# Mutations in a minibinder against the agkistin disintegrin domain

The target was the disintegrin domain of zinc metalloproteinase-disintegrin agkistin from Gloydius halys.

Target sequence: PPVCGNYYLEVGEDCDCGPPANCQNPCCDAATCRLTPGSQCAEGLCCEQCSFMKEGTVCRIARGDDLDDYCNGISAGCPRNPSHA

Starting binder sequence: QSPIEMIVDNLVRVLEEREQRGELGEDMAVLLAILERIREAVRSGRLDPEASIRELEAGIDYAERSPGYLREYEVMENILIALRKLIRFLRQQ

A model of the two together, with the target as the first chain:
Amino acid sequence: PPVCGNYYLEVGEDCDCGPPANCQNPCCDAATCRLTPGSQCAEGLCCEQCSFMKEGTVCRIARGDDLDDYCNGISAGCPRNPSHA
Amino acid sequence: QSPIEMIVDNLVRVLEEREQRGELGEDMAVLLAILERIREAVRSGRLDPEASIRELEAGIDYAERSPGYLREYEVMENILIALRKLIRFLRQQ
């Protein structure tokens, strides 16, 4: 079962902000490891102020032949763009 | 226990559990090595926050570009999220 309150987001939790006394993230209910009401996300490179960043926002910058990675507008993670062929 | 100690201890636990199951890829092994060095620095009172941040940022960059990240996206993303929390607390030092 997921362990809530250890700063590590377990599969099945929305967020993990540590012990409630230490939580500085208003998007996360630290006692339940669920998003606070009205929040779309709490964590991730594409989460800002409890909301998904706009589709097309650069969230990871290209190195070498790789391409920048972009937020998809519907999730908090920064998906890895397939390498340009 | 400080937030730094909590995050380091929990991430080492998560990665060691994967090692016991034979599920520790090279990318995760690099992260584990960095975390073990930080844990030792904390325990010895010799933590250098800026050096630790540089090491973590390099490890995160390596892991984000590894083939293992795509294969185990949810697990790796959760590890990387916790590492960014660790960096945030280190910056407050």
């Amino acid at each position: 079962p997921p362990v809530c309150g250890n700063y590590y987001l377990e599969v099945g939790e929305d967020c993990d902000c540590g012990p409630p006394a230490n939580c500085q993230n208003p998007c996360c209910d630290a006692a339940t490891c669920r998003l606070t009401p009205g929040s779309q996300c709490a964590e991730g490179l594409c989460c800002e102020q409890c909301s998904f960043m706009k589709e097309g926002t650069v969230c990871r910058i290209a190195r070498g032949d790789d391409l920048d990675d972009y937020c998809n507008g519907i999730s908090a993670g920064c998906p890895r763009n397939p390498s340009h062929a | 226990q400080s937030p730094i100690e909590m995050i380091v201890d929990n991430l080492v636990r998560v990665l060691e559990e994967r090692e016991q199951r034979g599920e520790l890829g090279e990318d995760m092994a690099v992260l584990l090595a960095i975390l073990e060095r930080i844990r030792e620095a904390v325990r010895s009172g010799r933590l250098d926050p800026e050096a630790s941040i540089r090491e973590l940022e390099a490890g995160i960059d390596y892991a984000e570009r590894s083939p293992g990240y795509l294969r185990e996206y949810e697990v790796m993303e959760n590890i990387l999220i916790a590492l960014r929390k660790l960096i945030r607390f280190l910056r407050q030092q």

Every structure and binding outcome described here came from computational prediction, and none was measured.

## Arg65→Tyr

Binder variant Arg65→Tyr had a neutral predicted effect on binding. Arg65, in helix 3, formed a salt bridge with target Asp66 but lay against the like-charged target Arg63. Tyrosine removed both the attraction and the repulsion, kept a hydrogen bond to the target Ile61 backbone, and rested against target Arg60 and Arg63. These changes may have cancelled out, and the starting design remained the parent sequence.

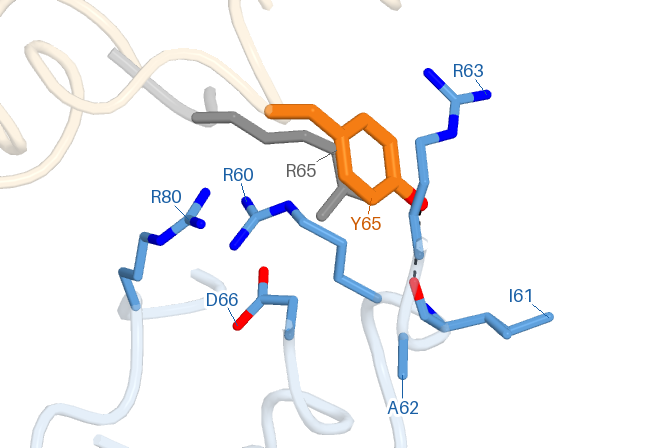
Arg65→Tyr near target Arg60, Ile61, Arg63 and Asp66, with the old side chain gray, the new one orange and target residues blue. The close-ups each come from a single predicted structure, whose polar contacts are dashed; only those that persist from model to model count as bonds in the text.

## Glu64→Asp

Our calculations indicated that Glu64→Asp was neutral toward complex formation. The shorter acid in helix 3 kept the salt bridge to target Arg60 and added a salt bridge and a backbone hydrogen bond to target Arg80. Binder Arg65 lost its pairing with target Asp66, possibly offsetting the gain. The mutation was not retained.

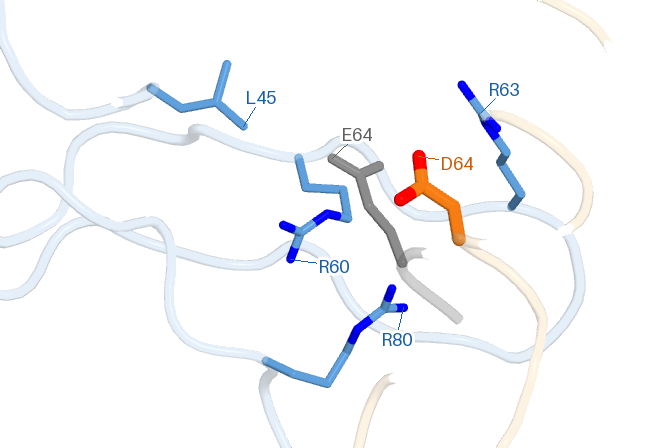
Glu64→Asp with target Arg60, Arg63 and Arg80.

## Val14→Lys + Arg65→His + Leu70→Asp + Lys85→Ala

As we read the models, Val14→Lys + Arg65→His + Leu70→Asp + Lys85→Ala was a loss for binding. Binder Lys14 and Asp70 gained salt bridges to target Glu10 and Arg80, respectively, while His65 lacked the one to target Asp66. In helix 5, Ala85 gave up lysine's hydrogen bonds to the target Tyr7 and Asp16 backbones, its salt bridge to target Glu43, and all its packing. Vacating that site may have outweighed the new charge pairs.

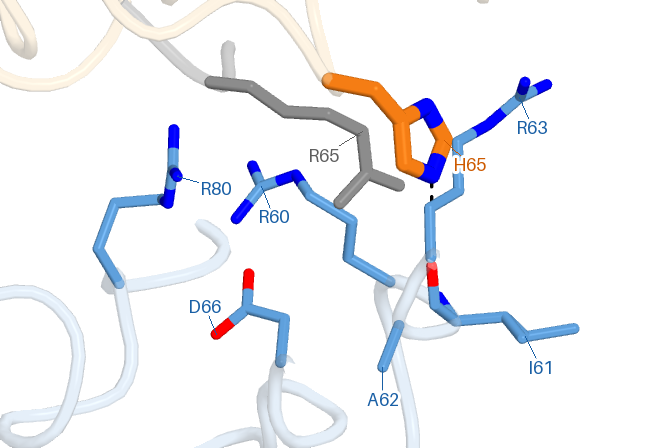
Arg65→His with target Ile61, Arg63 and Asp66.

## Asp61→Pro + Asn78→Asp + Ile79→Thr + Phe89→Tyr

What Asp61→Pro + Asn78→Asp + Ile79→Thr + Phe89→Tyr did to predicted binding was weaken it. Binder Pro61 lost the salt bridge to target Arg63 and may have strained helix 3, while Asp78 lost the hydrogen bond to the target Leu9 backbone. Position 79 still only grazed target Tyr8. New contacts from binder Tyr89 to target Asn22 and Gln24 apparently did not compensate.

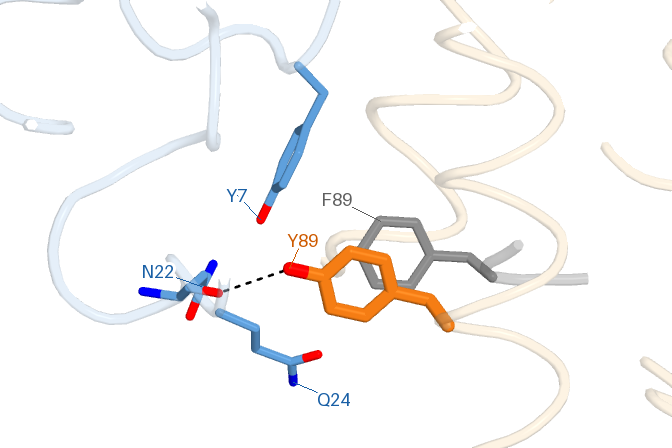
Phe89→Tyr with target Tyr7, Asn22 and Gln24.

## Pro3→Leu + Glu64→Leu + Leu70→Val + Glu74→Gln

The predicted effect of Pro3→Leu + Glu64→Leu + Leu70→Val + Glu74→Gln was strongly unfavorable for binding. The variant could not be placed reliably on the target. In the parent sequence, Pro3, Glu64 and Leu70 had contacted target Tyr7, Arg60 and Arg80, respectively, whereas Glu74 had no stable partner. Removing an acid beside the target's arginines was one plausible cause.

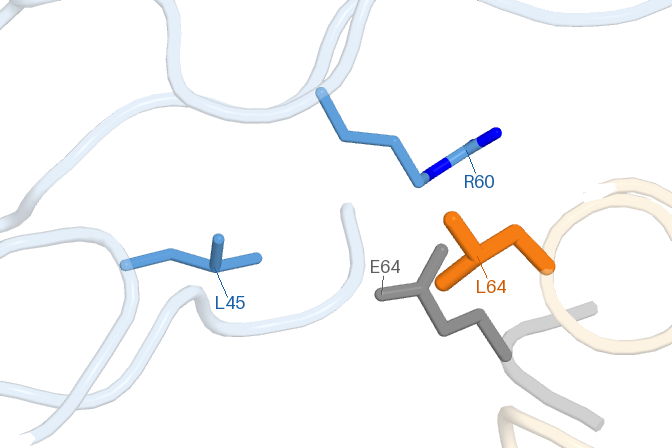
Glu64→Leu with target Leu45 and Arg60.

## Phe89→Tyr

Our calculations indicated that Phe89→Tyr alone neither favored nor disfavored complex formation. The helix 5 ring still lay against target Tyr7, and tyrosine added a hydrogen bond to the target Asn22 backbone. Such a bond may merely replace one to water. The parent sequence kept phenylalanine.

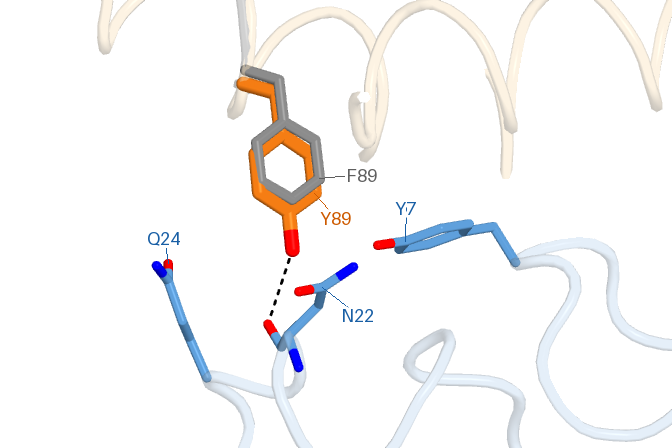
Phe89→Tyr beside target Tyr7, Asn22 and Gln24.

## Arg65→His

In our reading, Arg65→His made little difference to predicted binding. Like tyrosine, histidine lay against target Arg60 and Arg63 and bonded to the target Ile61 backbone. Relief of charge repulsion may again have balanced the lost salt bridge to target Asp66, and the mutation was not adopted.

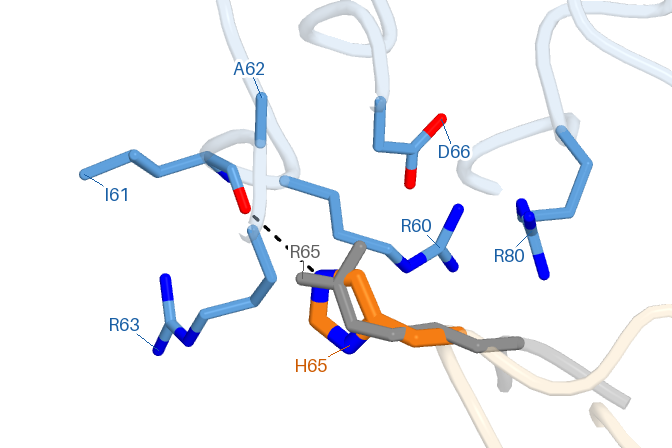
Arg65→His beside target Arg60, Ile61, Arg63 and Asp66.

## Ala82→Thr

What Ala82→Thr did to modelled binding was strengthen it. Alanine in helix 5 had scarcely reached target Tyr7 and Tyr8. Threonine met the target Tyr8 side of this loop and hydrogen-bonded to its Leu9 backbone, suggesting that a small side chain with both a methyl and a hydroxyl suited the site. Binder Ile81 gained contact with target Leu9, although binder Asn78 lost contact with target Tyr8. This variant became the parent sequence.

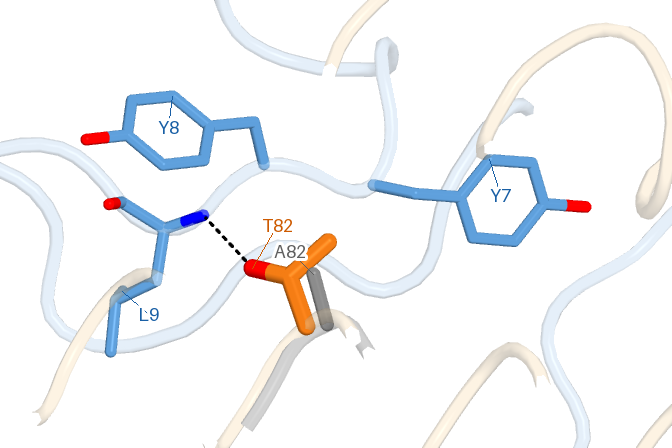
Ala82→Thr with target Tyr7, Tyr8 and Leu9.

## Glu64→Leu + Leu70→Ala + Ile79→Arg + Thr82→Lys

The computed effect of Glu64→Leu + Leu70→Ala + Ile79→Arg + Thr82→Lys was highly unfavorable for binding, and no dependable complex emerged. The mutations removed the acid paired with target Arg60, shortened a side chain touching target Arg80, and put long cations at positions facing target Tyr8. Any of these could have contributed.

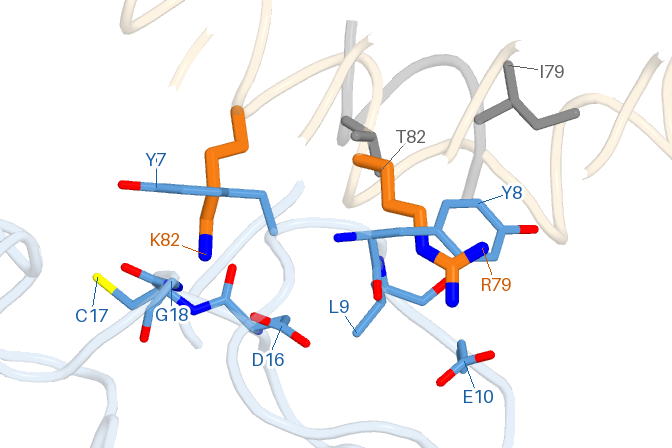
Thr82→Lys and Ile79→Arg, overlaid on the parent's pose, with target Tyr7, Tyr8 and Leu9.

## Pro3→Met + Leu70→Tyr + Asn78→Trp + Lys85→His

Our calculations indicated that Pro3→Met + Leu70→Tyr + Asn78→Trp + Lys85→His strongly disfavored complex formation. The binder's placement was too uncertain to assign new contacts. Its Asn78 had bonded to the target backbone at Leu9, and its Lys85 at Tyr7 and Asp16. Losing those bonds, or crowding the interface with larger residues at binder positions 3, 70 and 78, might explain the result.

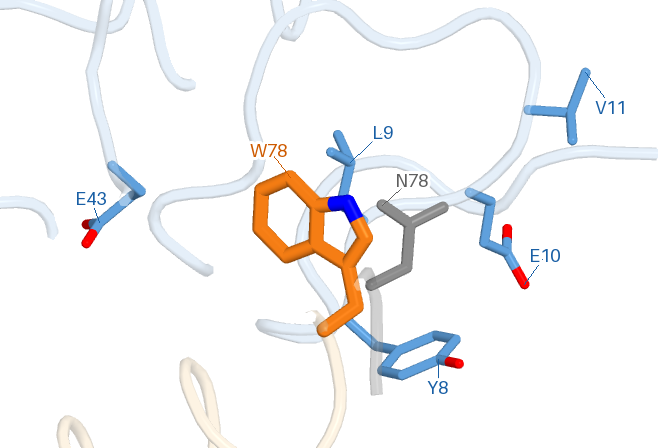
Asn78→Trp with target Tyr8, Leu9 and Val11.

## Pro3→Lys + Arg65→Leu + Asn78→Lys

We read Pro3→Lys + Arg65→Leu + Asn78→Lys as a loss for predicted binding. Binder Lys3 still touched target Tyr7, and Leu65 exchanged the salt bridge with target Asp66 for a backbone hydrogen bond to target Arg80. Binder Lys78 stretched across target Tyr8, Leu9 and Val11, but neither it nor binder Thr82 bonded to the Leu9 backbone any longer. Broader packing may have been a poor substitute for those bonds.

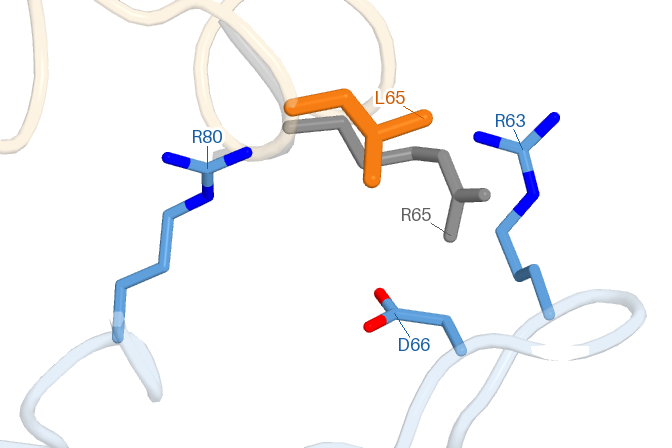
Arg65→Leu with target Arg63, Asp66 and Arg80.

## Pro3→Leu + Glu64→Lys + Asn78→Lys

What Pro3→Leu + Glu64→Lys + Asn78→Lys did to predicted binding was weaken it sharply, leaving no trustworthy bound arrangement. Charge reversal at binder position 64 could have repelled target Arg60 and Arg80. The variant also replaced the proline against target Tyr7 and the amide bonded to target Leu9, so the cause remained unresolved.

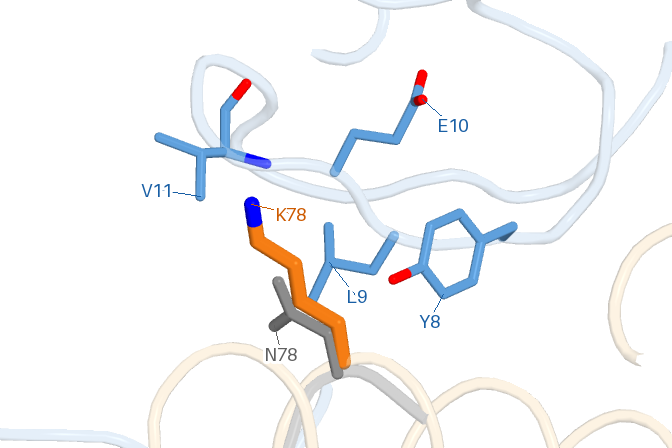
Asn78→Lys, overlaid on the parent's pose, with target Tyr8, Leu9 and Val11.

## Val14→Ile + Val75→Glu + Lys85→Ile

The predicted effect of Val14→Ile + Val75→Glu + Lys85→Ile was favorable for binding. Binder Ile14, in helix 1, stayed against target Tyr8, which binder Glu75 only brushed. Ile85 traded lysine's hydrogen bonds and salt bridge for packing against target Tyr7 and Glu43. Together with the earlier alanine variant, this suggested that filling the site mattered more than charge, although neither mutation was tested alone.

Elsewhere, binder Asn78 and Ile79 settled against target Tyr8 as binder Leu11 left it, and binder Pro3 shifted from target Tyr7 to Asn22. All three mutations entered the parent sequence.

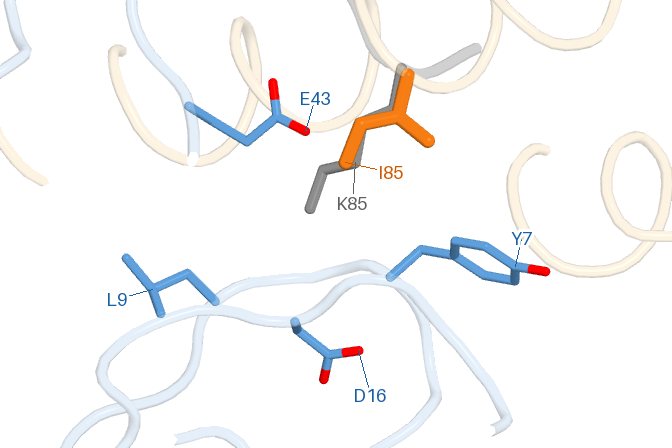
Lys85→Ile with target Tyr7, Asp16 and Glu43.

## Arg65→Tyr

Our calculations indicated that Arg65→Tyr was neutral toward complex formation in the updated parent sequence. Tyrosine avoided repulsion from target Arg63 and Arg80 but forfeited the salt bridge to target Asp66. Binder Leu70 reached target Pro82 and binder Tyr73 bonded to the target Cys78 backbone, while binder Ile79 slipped off target Tyr8. The exchange appeared even, and arginine stayed.

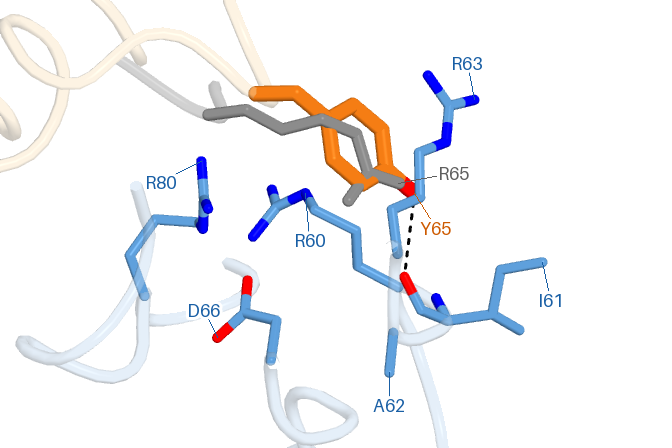
Arg65→Tyr with target Arg60, Arg63, Asp66 and Arg80.

## Pro3→Leu + Ile7→Trp + Arg65→Gln

As we read the models, Pro3→Leu + Ile7→Trp + Arg65→Gln was a large loss for binding. No reliable docking was obtained. In helix 1, Pro3 had touched target Asn22 and Ile7 had touched target Tyr7, where tryptophan may have been too bulky. Binder position 65 had tolerated other residues, which pointed toward the helix 1 mutations without excluding glutamine.

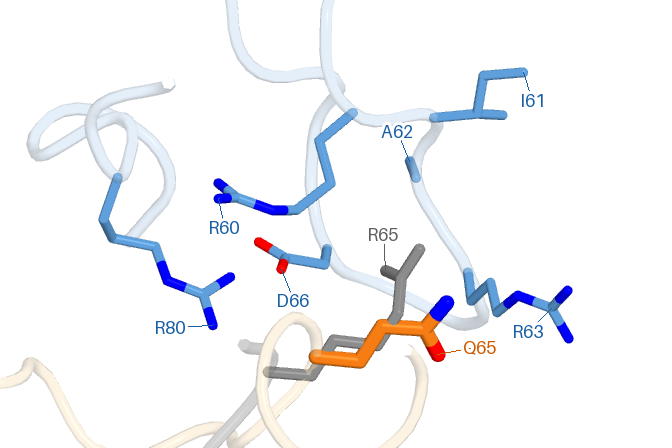
Arg65→Gln with target Ile61, Arg63 and Asp66.

## Gly25→Thr + Arg65→Tyr + Tyr73→Gly + Glu77→Asp

What Gly25→Thr + Arg65→Tyr + Tyr73→Gly + Glu77→Asp did to computed binding was strengthen it. Binder Tyr65 again lay against target Arg60 and Arg63 and bonded to the target Ile61 backbone. The binder's loop residues Thr25 and Gly73, and Asp77 in helix 5, made no lasting target contact, and its Glu64 lost the salt bridge to target Arg60.

These contacts did not explain the gain. Because tyrosine alone had been neutral, the other mutations presumably contributed, perhaps through loop geometry. All four were carried forward.

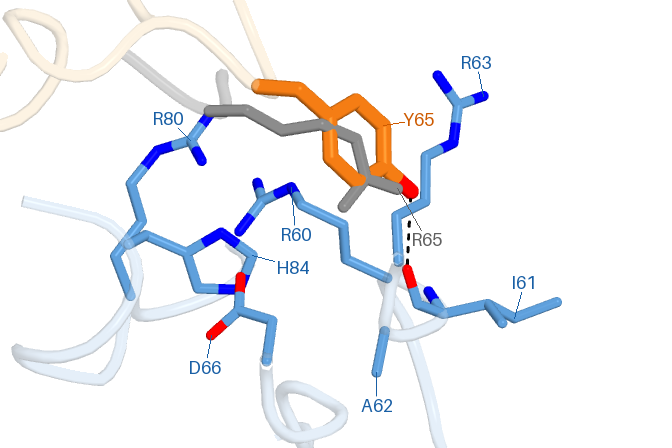
Arg65→Tyr with target Arg60, Ile61, Arg63 and His84.

## Leu35→Ala + Glu40→Asp + Glu50→Ala

The predicted effect of Leu35→Ala + Glu40→Asp + Glu50→Ala was neutral for binding. These positions in binder helices 2 and 3 had no persistent target partner before or after, which probably explained the tolerance. Binder Ile79 lost contact with target Tyr8 at no evident cost. The parent sequence was unchanged.

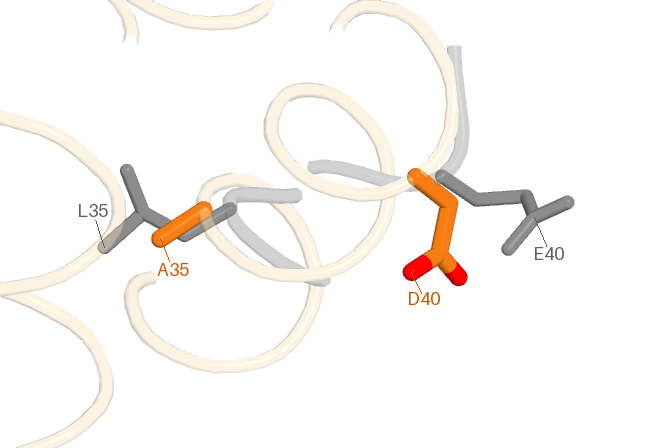
Leu35→Ala and Glu40→Asp, with no target residue near enough to show.

## Glu40→Asp + Gly68→Asp + Glu72→Asp

Our calculations indicated that Glu40→Asp + Gly68→Asp + Glu72→Asp left complex formation about the same. None of these positions in helices 2 and 4 engaged the target steadily, so the added negative charge apparently found no partner. Binder Ile79 again parted from target Tyr8, and the mutations were not kept.

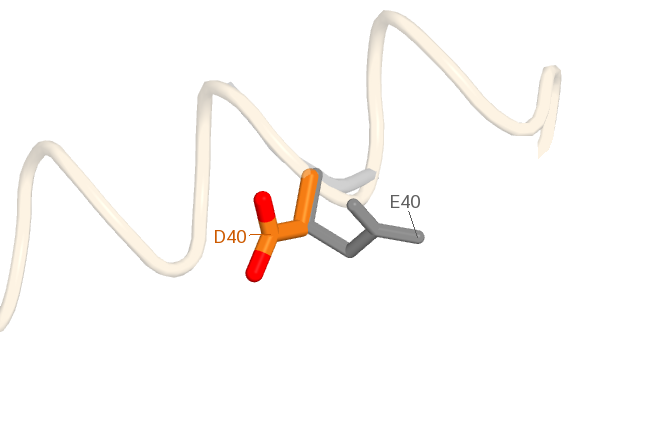
Glu40→Asp, with no target residue within drawing range.

## Pro3→Gln + Arg13→Asn + Glu64→Asn + Ile79→Val

We read Pro3→Gln + Arg13→Asn + Glu64→Asn + Ile79→Val as a large loss for predicted binding. The contacts gave little reason for it. Binder Gln3 hydrogen-bonded to target Tyr7 and Asn22, binder Asn64 bonded to target Arg80, and binder Val79 stayed against target Tyr8. Position 13 lost only a faint contact with target Asn6. Removing the proline at the start of helix 1, or the acid near the target's arginines, may have mattered.

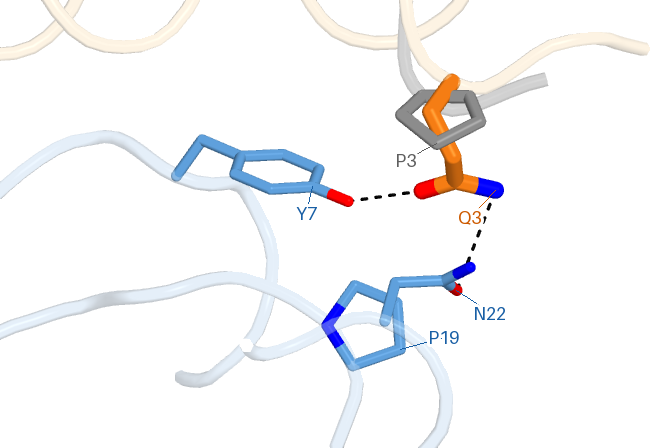
Pro3→Gln with target Tyr7, Pro19 and Asn22.

## The final design and what the target favored

The best design was Val14→Ile + Gly25→Thr + Arg65→Tyr + Tyr73→Gly + Val75→Glu + Glu77→Asp + Ala82→Thr + Lys85→Ile. It was predicted to bind far better than the starting design, and its interface was modelled with confidence.

Final binder sequence: QSPIEMIVDNLVRILEEREQRGELTEDMAVLLAILERIREAVRSGRLDPEASIRELEAGIDYAEYSPGYLREGEEMDNILITLRILIRFLRQQ

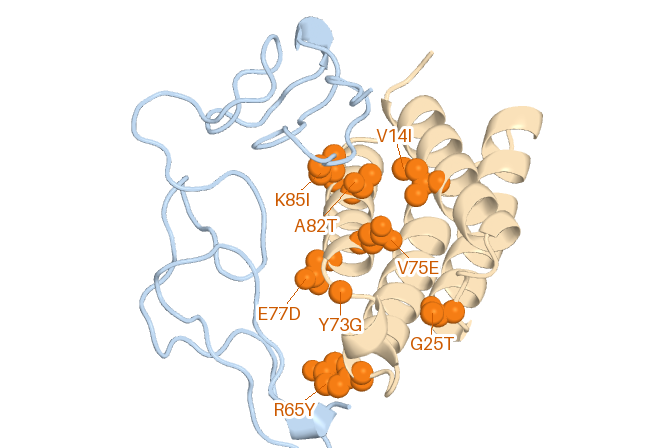
The whole final complex, with the target pale blue, the binder pale orange and side chains that differ from the start as orange spheres.

The predictions favored a hydrophobic surface around target Tyr7 and Tyr8. Binder Met6, Ile7, Ile85 and Phe89 covered the first tyrosine, and binder Ile14 and Ile79 met the second. Among them, compact polar residues bonded to the target's loop backbone: binder Asn10 to Asn6, Asn78 to Leu9, and Thr82 to Tyr7, in place of its earlier partner Leu9. Threonine at position 82 was the only improvement traced to a single mutation. Binder Arg88 and Gln92 added polar contacts with target Glu43 and Gln24, respectively.

At the basic patch of target Arg60, Arg63 and Arg80, the favored design combined acids at binder positions 61 and 64 with packing from its Tyr65, Tyr69 and Leu70. Position 64 accepted either acid, position 65 accepted arginine, histidine or tyrosine, and extra salt bridges or hydrogen bonds did not guarantee a gain.

The predictions disfavored every variant that replaced binder Pro3, Leu70 or Asn78, or removed the negative charge at position 64. They also disfavored those carrying Trp7, Pro61, Lys82 or Ala85. All of these changes came with other mutations, so each warning was tentative. Overall, the models favored keeping the proline, the leucine and the acids, filling position 85, and avoiding long or bulky side chains at positions 78 and 82.